Client: How does an antibody grip a site where long, charged side chains alternate with greasy ones along a strand and its tail? My target is the bacterial small ribosomal subunit protein uS17: MREGGPVLKKADKQKQRRRPKQGRVVKKSGDKSILIEVVRREKHPMYGKIIKKRKKFMVHDEENKAQIGDAVTFIESRPISKKKRWKLLSISRVRNS

The starting antibody Fv is: VH: QVQLVQSGAEVKKPGSSVKVSCKASGGSLKNNAVSWVRQAPGQGLEWMGWIVVAYGKTNYAQKFQGRVIITADESSNTAYMELNSLKSEDTAVYYCAKYEELITIIGGRSTDEIREIWGQGTMVTVSS VL: DIVLTQTPLSLPVSLGDQASISCRSSQSLLDSYGNYWLHWYLQKPGQSPKLLIYKVSNRASGVPDRFSGSGSGTDFTLKISRVEAEDLGVYFCSQNLTPNSLTFGAGTKLELK

Structure prediction before any mutation:
Amino acid sequence: MREGGPVLKKADKQKQRRRPKQGRVVKKSGDKSILIEVVRREKHPMYGKIIKKRKKFMVHDEENKAQIGDAVTFIESRPISKKKRWKLLSISRVRNS
Amino acid sequence: QVQLVQSGAEVKKPGSSVKVSCKASGGSLKNNAVSWVRQAPGQGLEWMGWIVVAYGKTNYAQKFQGRVIITADESSNTAYMELNSLKSEDTAVYYCAKYEELITIIGGRSTDEIREIWGQGTMVTVSS
Amino acid sequence: DIVLTQTPLSLPVSLGDQASISCRSSQSLLDSYGNYWLHWYLQKPGQSPKLLIYKVSNRASGVPDRFSGSGSGTDFTLKISRVEAEDLGVYFCSQNLTPNSLTFGAGTKLELK
Repeated sequence: MREGGPVLKKADKQKQRRRPKQGRVVKKSGDKSILIEVVRREKHPMYGKIIKKRKKFMVHDEENKAQIGDAVTFIESRPISKKKRWKLLSISRVRNS
Repeated sequence: QVQLVQSGAEVKKPGSSVKVSCKASGGSLKNNAVSWVRQAPGQGLEWMGWIVVAYGKTNYAQKFQGRVIITADESSNTAYMELNSLKSEDTAVYYCAKYEELITIIGGRSTDEIREIWGQGTMVTVSS
Repeated sequence: DIVLTQTPLSLPVSLGDQASISCRSSQSLLDSYGNYWLHWYLQKPGQSPKLLIYKVSNRASGVPDRFSGSGSGTDFTLKISRVEAEDLGVYFCSQNLTPNSLTFGAGTKLELK
């Protein structure tokens, strides 16, 4: 929106901090709160085999739209609560699995 | 736009097999279910099975259990349906369709959309 | 197995008429989340089927508002308020209440008198 200052390529990296993460809903943690698991594939530093790392995020679901098993995207937001620094952006759902 | 392009028409003898491909362009199959539906000439629609592409999870209609194999290859963005032990009553147009329910949340408001796109169909003729 | 019975099987109309097509299922199509898994498709001559209405009453993208769906339990209806020439073809209802059972009705041919 603003046209005033120079736009550096480094500003694009700051916007990239807010790129959506993808994961799967594993639990509903009460009203408007979901727990999302993100699986990351990493190469084992010693043996070179692919290993899986899992991290869980507490994500805000304002309208309680998410269901366990949904593929979701979510993004960092201002803190909604002490544990919720993430908000839901989209749900991609295939037939109830 | 997302399109599903199926392999060409085939003529088969009884007892043989057919494998129909369904290639997606303009979008990934990864978060989709791909369904296979056939239609014999002058007849209605008959569901054969589907695959959830991300997981490789399949469900087959009971009529086709043991004769149909549905697979997907994420790297080529292509789904496949193989029907074995062909009979004359398997003569039909075979369709693939992809399905996704997308819920987009903007400013705390959600919008729901079903995306379902069909391939053009593949005629399979089984005759002696 | 869930059977879908469509009536009528043939529906002759004039352009501008209202049209109403019924689909009755052999059992409830309600899931544990409160959704009815009943859908409507149109297959125009020489074309692939196209989704019109999903989960009873939701129009698919690009479907005109002259199409509406209603129903609950086992009884469902598709209505076209003013039939246009592009609406002619065969209408199918379908259900996929469970992931391993998807069925179609026999179809209703909407055709000119």

Consultant: It has to satisfy polar groups, backbone included, while covering the hydrocarbon between them. All structures and outcomes here are computed, not measured, with each effect coming from a comparison of predicted interfaces. H: and L: mark the binder's heavy and light chains, each numbered sequentially, and target residues have no prefix.

Initially, CDR-H3 runs alongside target L89 to R93, pairing backbone to backbone. CDR-H2 meets R24 and V94, while the light chain helps surround R95.

Client: What does H:N32R/H:Y99F do?

Consultant: Predicted binding is weaker. H:N32 in CDR-H1 grazes V94, and H:Y99 in CDR-H3 rests against it. The variant adds a positive charge near a basic stretch and removes a hydroxyl. Either might matter, but the model cannot place it reliably, so its contacts are unknown. The starting design remains the baseline.

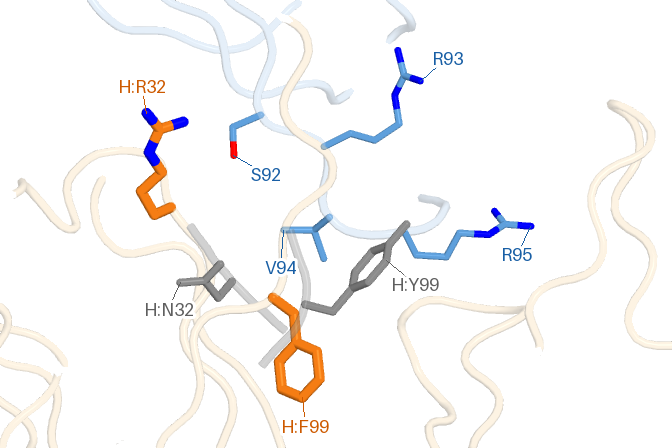
H:N32R and H:Y99F near target S92 to R95, with old side chains gray, new ones orange and target residues blue. Each close-up shows one of several predicted models, with close polar atoms joined by dashes; the description keeps to bonds found in a majority of the models.

Client: And H:V52F/H:E101H?

Consultant: Computed binding goes down sharply, with no dependable pose. In the baseline, H:V52 of CDR-H2 touches V94, while H:E101 of CDR-H3 lies against R93 and hydrogen-bonds to it through their backbones. Phenylalanine may crowd the valine, and histidine gives up a negative charge beside an arginine, but the two effects cannot be separated.

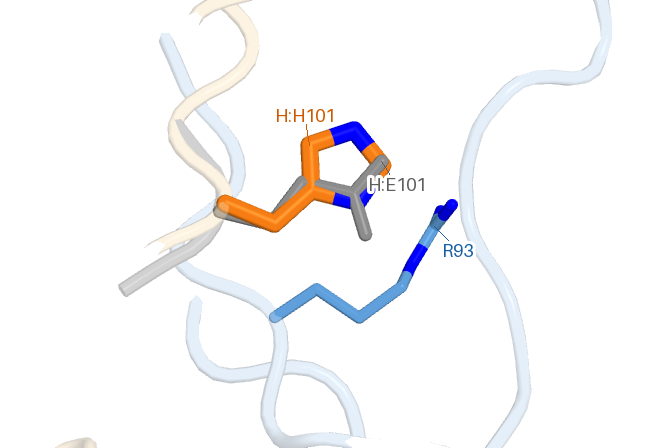
H:E101H beside target R93.

Client: How about H:E101D/L:Y33D?

Consultant: It ranks far lower, and its placement is uncertain. Aspartate keeps the charge at H:101 but is a carbon shorter, perhaps too short to lie along R93. L:Y33 in CDR-L1 has no persistent target contact, although replacing its ring with an acid could still contribute.

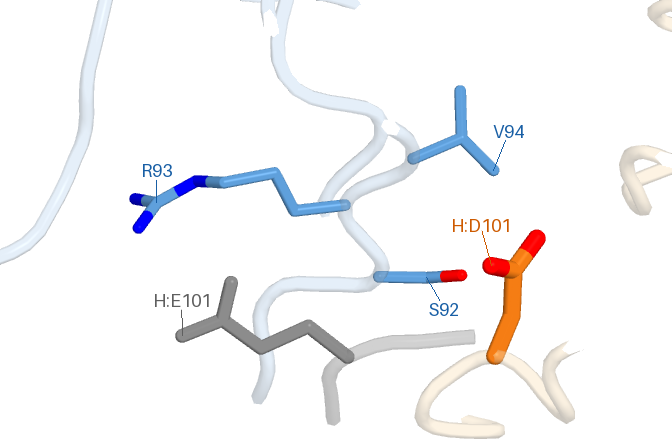
H:E101D laid onto the earlier pose, near target S92, R93 and V94.

Client: What happens with H:L102W/L:Y33T?

Consultant: Predicted binding is essentially unchanged, so neither substitution is kept. H:L102 in CDR-H3 only brushes S90 and I91, whereas tryptophan settles against S90 and S92. Meanwhile H:Y99 loses V94, which may offset that gain. Threonine at L:33 stays clear of the target, like the tyrosine.

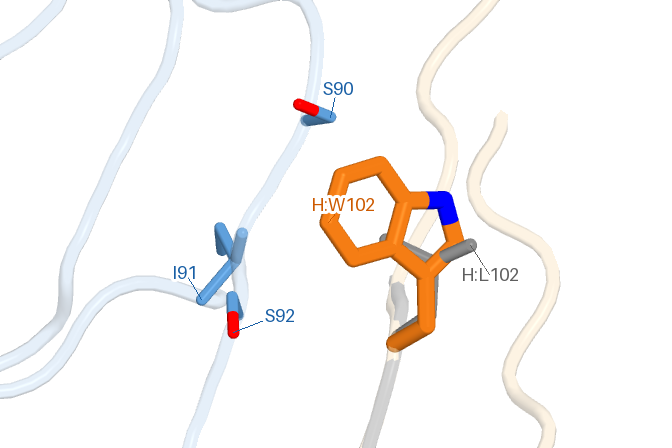
H:L102W beside target S90, I91 and S92.

Client: And tryptophan one position along, H:I103W?

Consultant: That is predicted to impair binding severely. H:I103 sits against I91, and their backbones hydrogen-bond in the middle of the paired strands. No trustworthy pose emerges with tryptophan. I infer that the pairing depends on how this side chain fits, and a broad indole is a poor match for isoleucine's compact, branched shape.

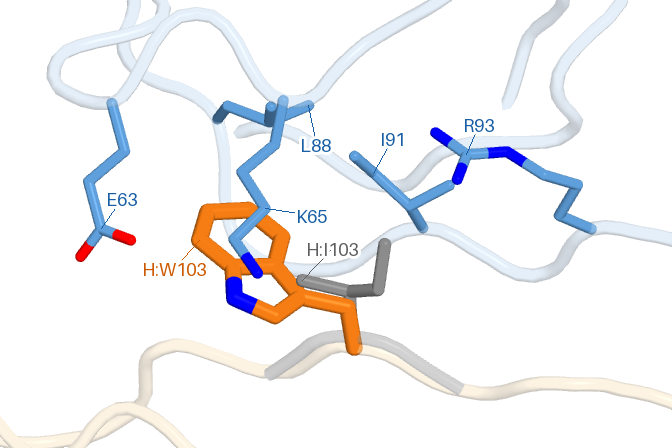
H:I103W among target E63, K65, L88, I91 and R93.

Client: What about L:N96M in CDR-L3?

Consultant: The variant ranks lower. Methionine preserves the backbone hydrogen bond to R95 and adds side-chain contact with it, and L:D31 gains a salt bridge to the same arginine. H:Y99 loses V94, but that also happens with H:L102W/L:Y33T at no overall cost. The contacts don't readily explain this decline.

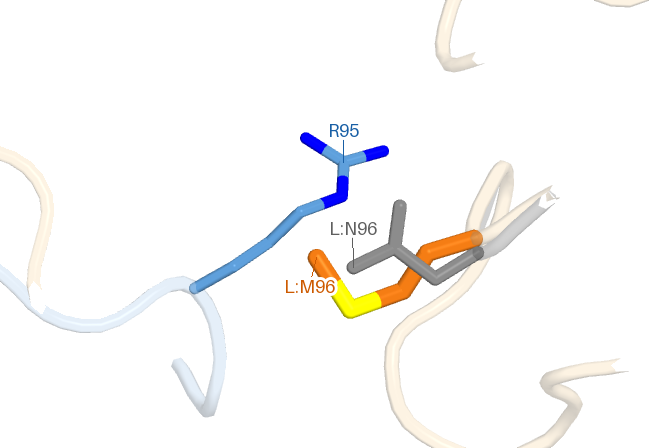
L:N96M beside target R95, with the old binder laid onto the new pose.

Client: How does H:I103S/L:T98K fare?

Consultant: Predicted binding is much weaker, and the model finds no convincing arrangement. Serine removes most of the hydrocarbon that meets I91, and it favors strands less than isoleucine does. In CDR-L3, lysine puts a positive charge where threonine skims R95. Both are plausible liabilities.

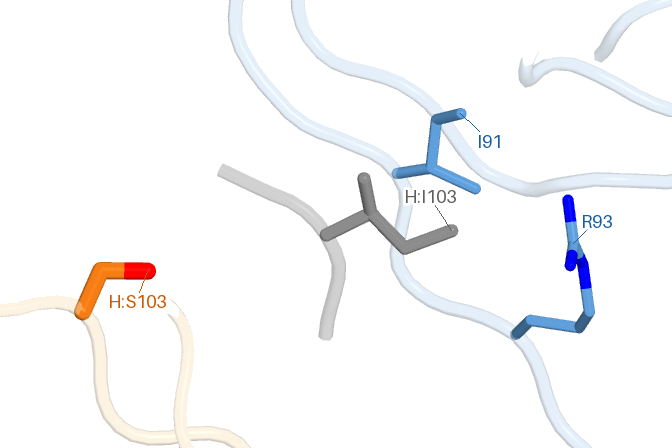
H:I103S laid onto the earlier pose, near target I91 and R93.

Client: What does H:V52D do?

Consultant: Computed binding goes up. Aspartate retains valine's contact with V94 and adds a salt bridge to R24, so a short acid plausibly suits this spot between a hydrophobic residue and a basic one.

The pose also shifts. H:Y99 moves from V94 to S97, H:E116 hydrogen-bonds to S97, and L:N96 hydrogen-bonds to the backbone of target N96. H:A33 lets go of V94, and H:E100 loses its hydrogen bond to S92. The gain belongs to this substitution, though not necessarily to the salt bridge alone. H:V52D becomes the baseline.

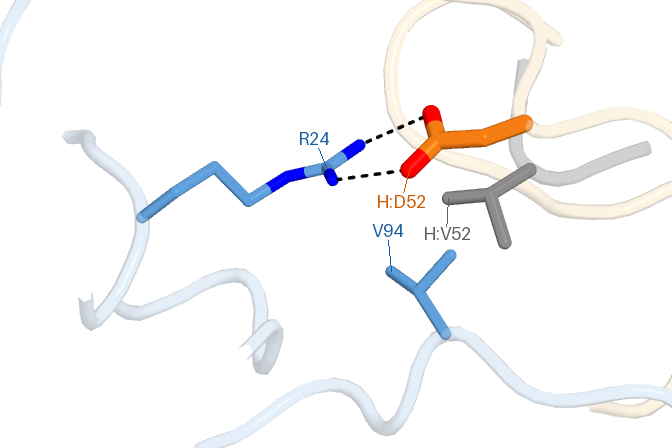
H:V52D near target R24 and V94, with the old binder laid onto the new pose.

Client: From there, what about H:I103R/L:L102I?

Consultant: Predicted binding is greatly reduced, leaving no credible pose to inspect. Arginine replaces the hydrophobic partner of I91 with a charge near K65 and R93. In CDR-L3, isoleucine reshapes a side chain that touches S97. That could matter too, but the tryptophan, serine and arginine variants together suggest that H:103 needs isoleucine's size and character.

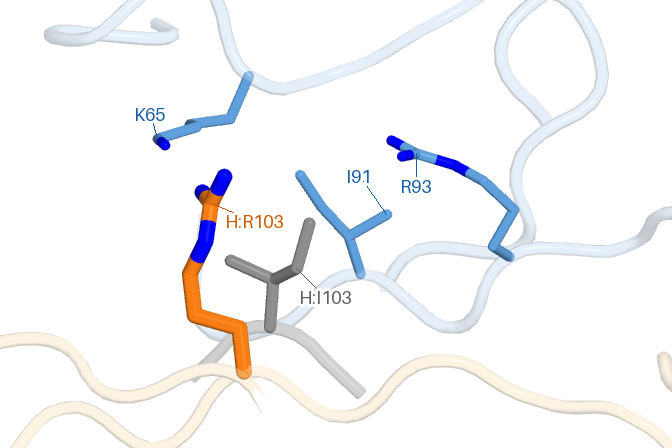
H:I103R laid onto the earlier pose, near target K65, I91 and R93.

Client: And H:K30L/H:A54F?

Consultant: This pair ranks lower. In CDR-H2, phenylalanine expands alanine's glancing contact with R24 to cover G23, R24 and V39. Leucine in CDR-H1 just reaches R24, where lysine has no lasting contact. H:E100 and H:L102 also engage S92.

However, H:W50 loses R95, H:D52 loses V94, and H:E101 no longer rests against R93. The gains around R24 may come at the expense of the tail, so the baseline stands.

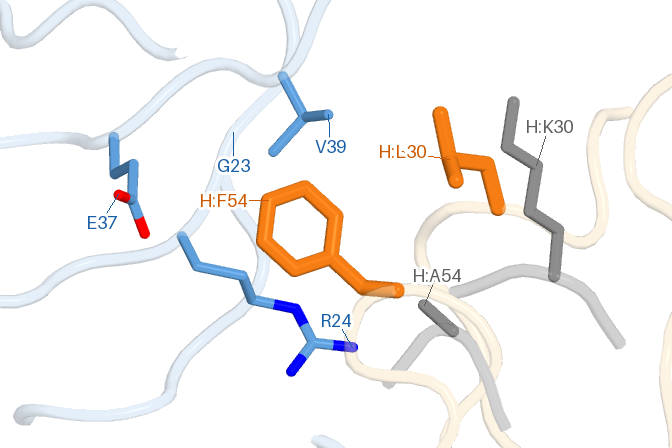
H:A54F and H:K30L near target G23, R24, E37 and V39.

Client: Does L:N100S matter?

Consultant: Computed binding holds about level. This CDR-L3 asparagine only brushes target N96, and the shorter serine makes no regular contact. That peripheral touch seems dispensable, and the substitution is not carried forward.

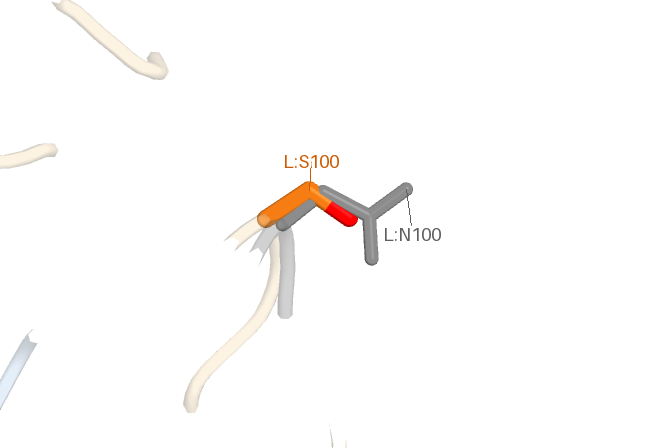
L:N100S, with no target residue close enough to be drawn.

Client: What comes of H:A54F/L:L102Y?

Consultant: Predicted binding is improved. Phenylalanine lies against R24, where an aromatic face can suit arginine's flat, charged end. Tyrosine at L:102 gives up leucine's contact with S97. H:A33 and H:Y99 return to V94, and H:Y55 gains G69, while the H:D52 salt bridge and the S97 contacts of H:Y99 and H:E116 disappear.

Renewed enclosure of V94 may outweigh those losses. Since H:A54F also appears in a lower-ranking pair, its value may depend on context, and neither substitution earns the credit alone. Both join H:V52D in the baseline.

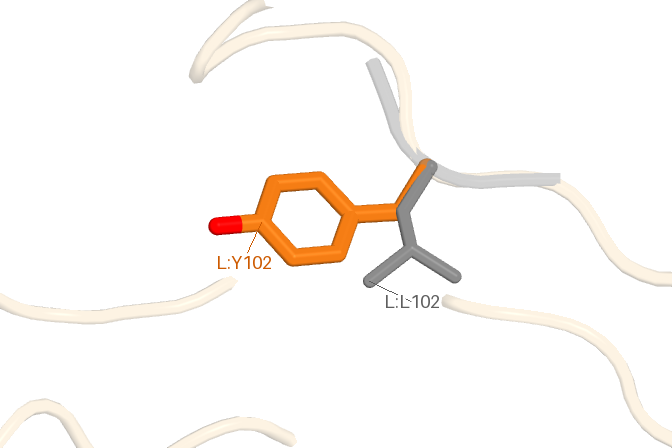
L:L102Y, with the old binder laid onto the new pose and no target residue close enough to be drawn.

Client: How about H:W50T/H:Y55K?

Consultant: Computed binding goes down steeply. In this baseline, these CDR-H2 rings cover V94 (H:W50) and R24 and G69 (H:Y55). Threonine has no stable contact, and lysine merely grazes S97. H:D52 also leaves V94, and H:N31 loses its hydrogen bonds to R24 and S92.

H:D52 regains its salt bridge to R24, and L:P99 picks up target N96, but these apparently cannot make up for the lost aromatic surface.

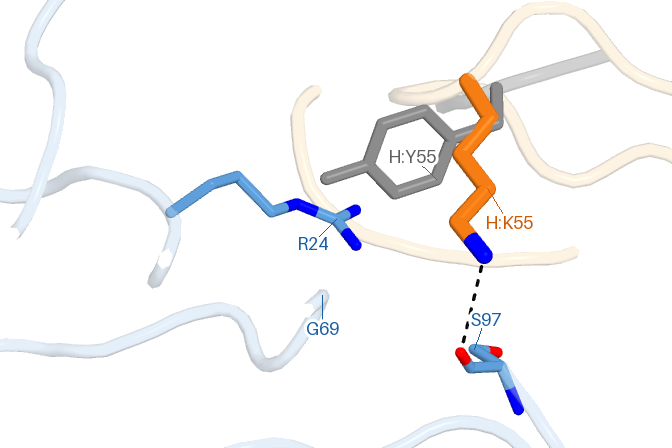
H:Y55K with target R24, G69 and S97.

Client: And H:G108N/H:S110I, in CDR-H3?

Consultant: The pair is predicted to impair binding heavily. Serine hydrogen-bonds to E63, whereas isoleucine can only lean against it, offering the carboxylate no donor. Asparagine loses glycine's faint touch on E63 and may restrict the loop's bend. Elsewhere, H:Y99 loses V94 and L:P99 gains target N96. The missing hydrogen bond is a reasonable suspect, though no variant isolates it.

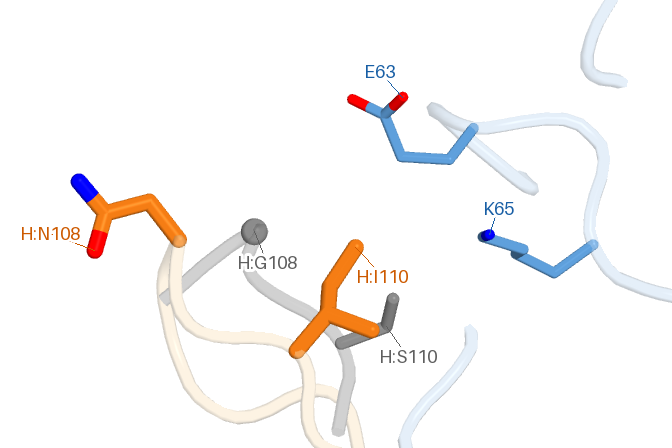
H:S110I and H:G108N near target E63 and K65.

Client: What does H:K57W do?

Consultant: It ranks far lower. Neither lysine nor tryptophan at this CDR-H2 position touches the target consistently, so the contacts offer no explanation. An indirect effect on the loop is conceivable.

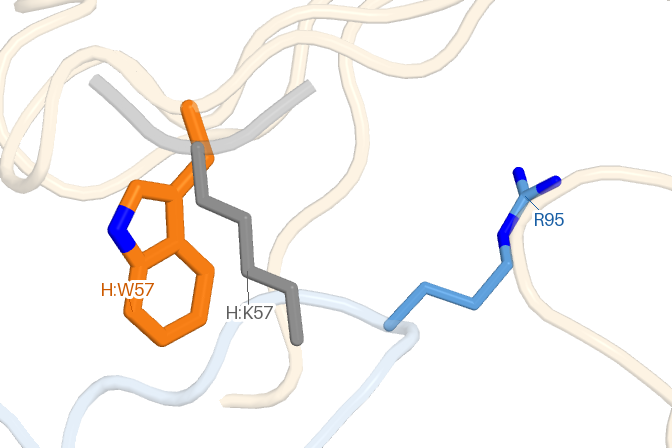
H:K57W with target R95.

Client: And H:K30N/H:F54E?

Consultant: Predicted binding is far weaker, with no reliable placement. Glutamate might seem a natural partner for R24, but it removes the ring lying against that arginine and adds an acid close to H:D52. Asparagine replaces a lysine that only skims R24. Losing the ring may be the larger problem, though both changed together.

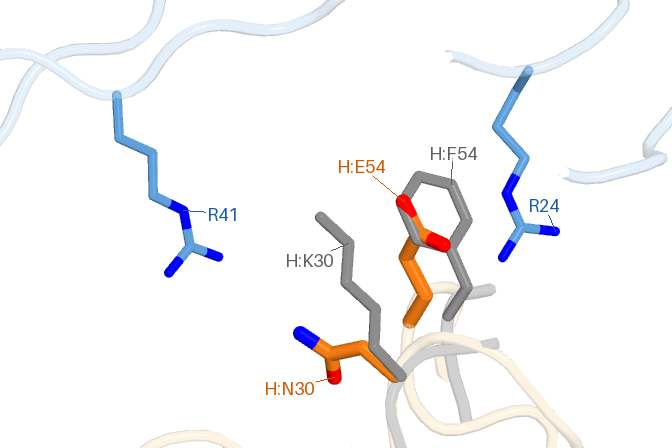
H:F54E and H:K30N laid onto the earlier pose, near target R24 and R41.

Client: Which design comes out best overall?

Consultant: The one carrying H:V52D/H:A54F/L:L102Y. It ranks far higher than the start, although its predicted interface is only moderately confident. Its sequence is: VH: QVQLVQSGAEVKKPGSSVKVSCKASGGSLKNNAVSWVRQAPGQGLEWMGWIDVFYGKTNYAQKFQGRVIITADESSNTAYMELNSLKSEDTAVYYCAKYEELITIIGGRSTDEIREIWGQGTMVTVSS VL: DIVLTQTPLSLPVSLGDQASISCRSSQSLLDSYGNYWLHWYLQKPGQSPKLLIYKVSNRASGVPDRFSGSGSGTDFTLKISRVEAEDLGVYFCSQNLTPNSYTFGAGTKLELK

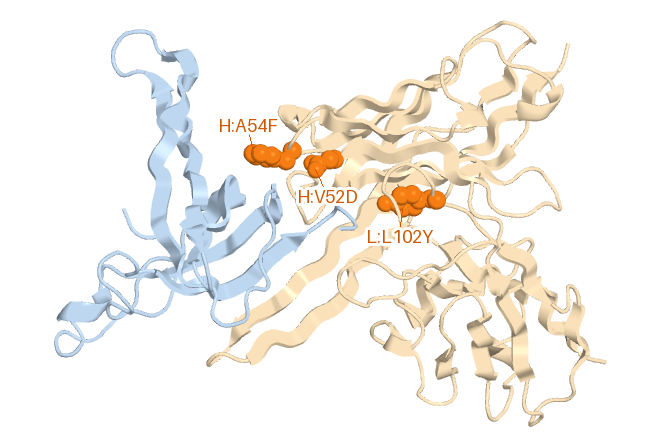
The final complex, with the target pale blue, the binder pale orange and side chains that differ from the start as orange spheres.

Client: So what does this target want from a binder?

Consultant: The predictions favor a CDR-H3 strand paired with the target backbone, H:E101 at R93, H:I103 at I91 and H:I105 at L89. Isoleucine suits the hydrophobic patch of L88, L89 and I91, with the clearest evidence at H:103, and glutamate's length appears useful along R93. Polar partners complete this side, with H:E100 at S92 and the H:S110 hydroxyl at E63.

They also favor enclosing V94 with small and aromatic side chains, here H:A33, H:W50, H:Y99 and a short acid at H:52. R24 is served by the rings of H:F54 and H:Y55 and a hydrogen bond from H:N31. L:P99, L:W37 and L:Y33 cover R95, N96 and S97, respectively, and L:Y102 is retained without a steady contact of its own.

The predictions argue against bulky, small polar or positive replacements at H:103, against trading the CDR-H2 rings for polar or charged groups, and against disturbing the loop facing E63, though much of that evidence comes from paired substitutions. An added contact or salt bridge does not ensure stronger predicted binding, and even a position away from the target, such as H:57, can be costly to change.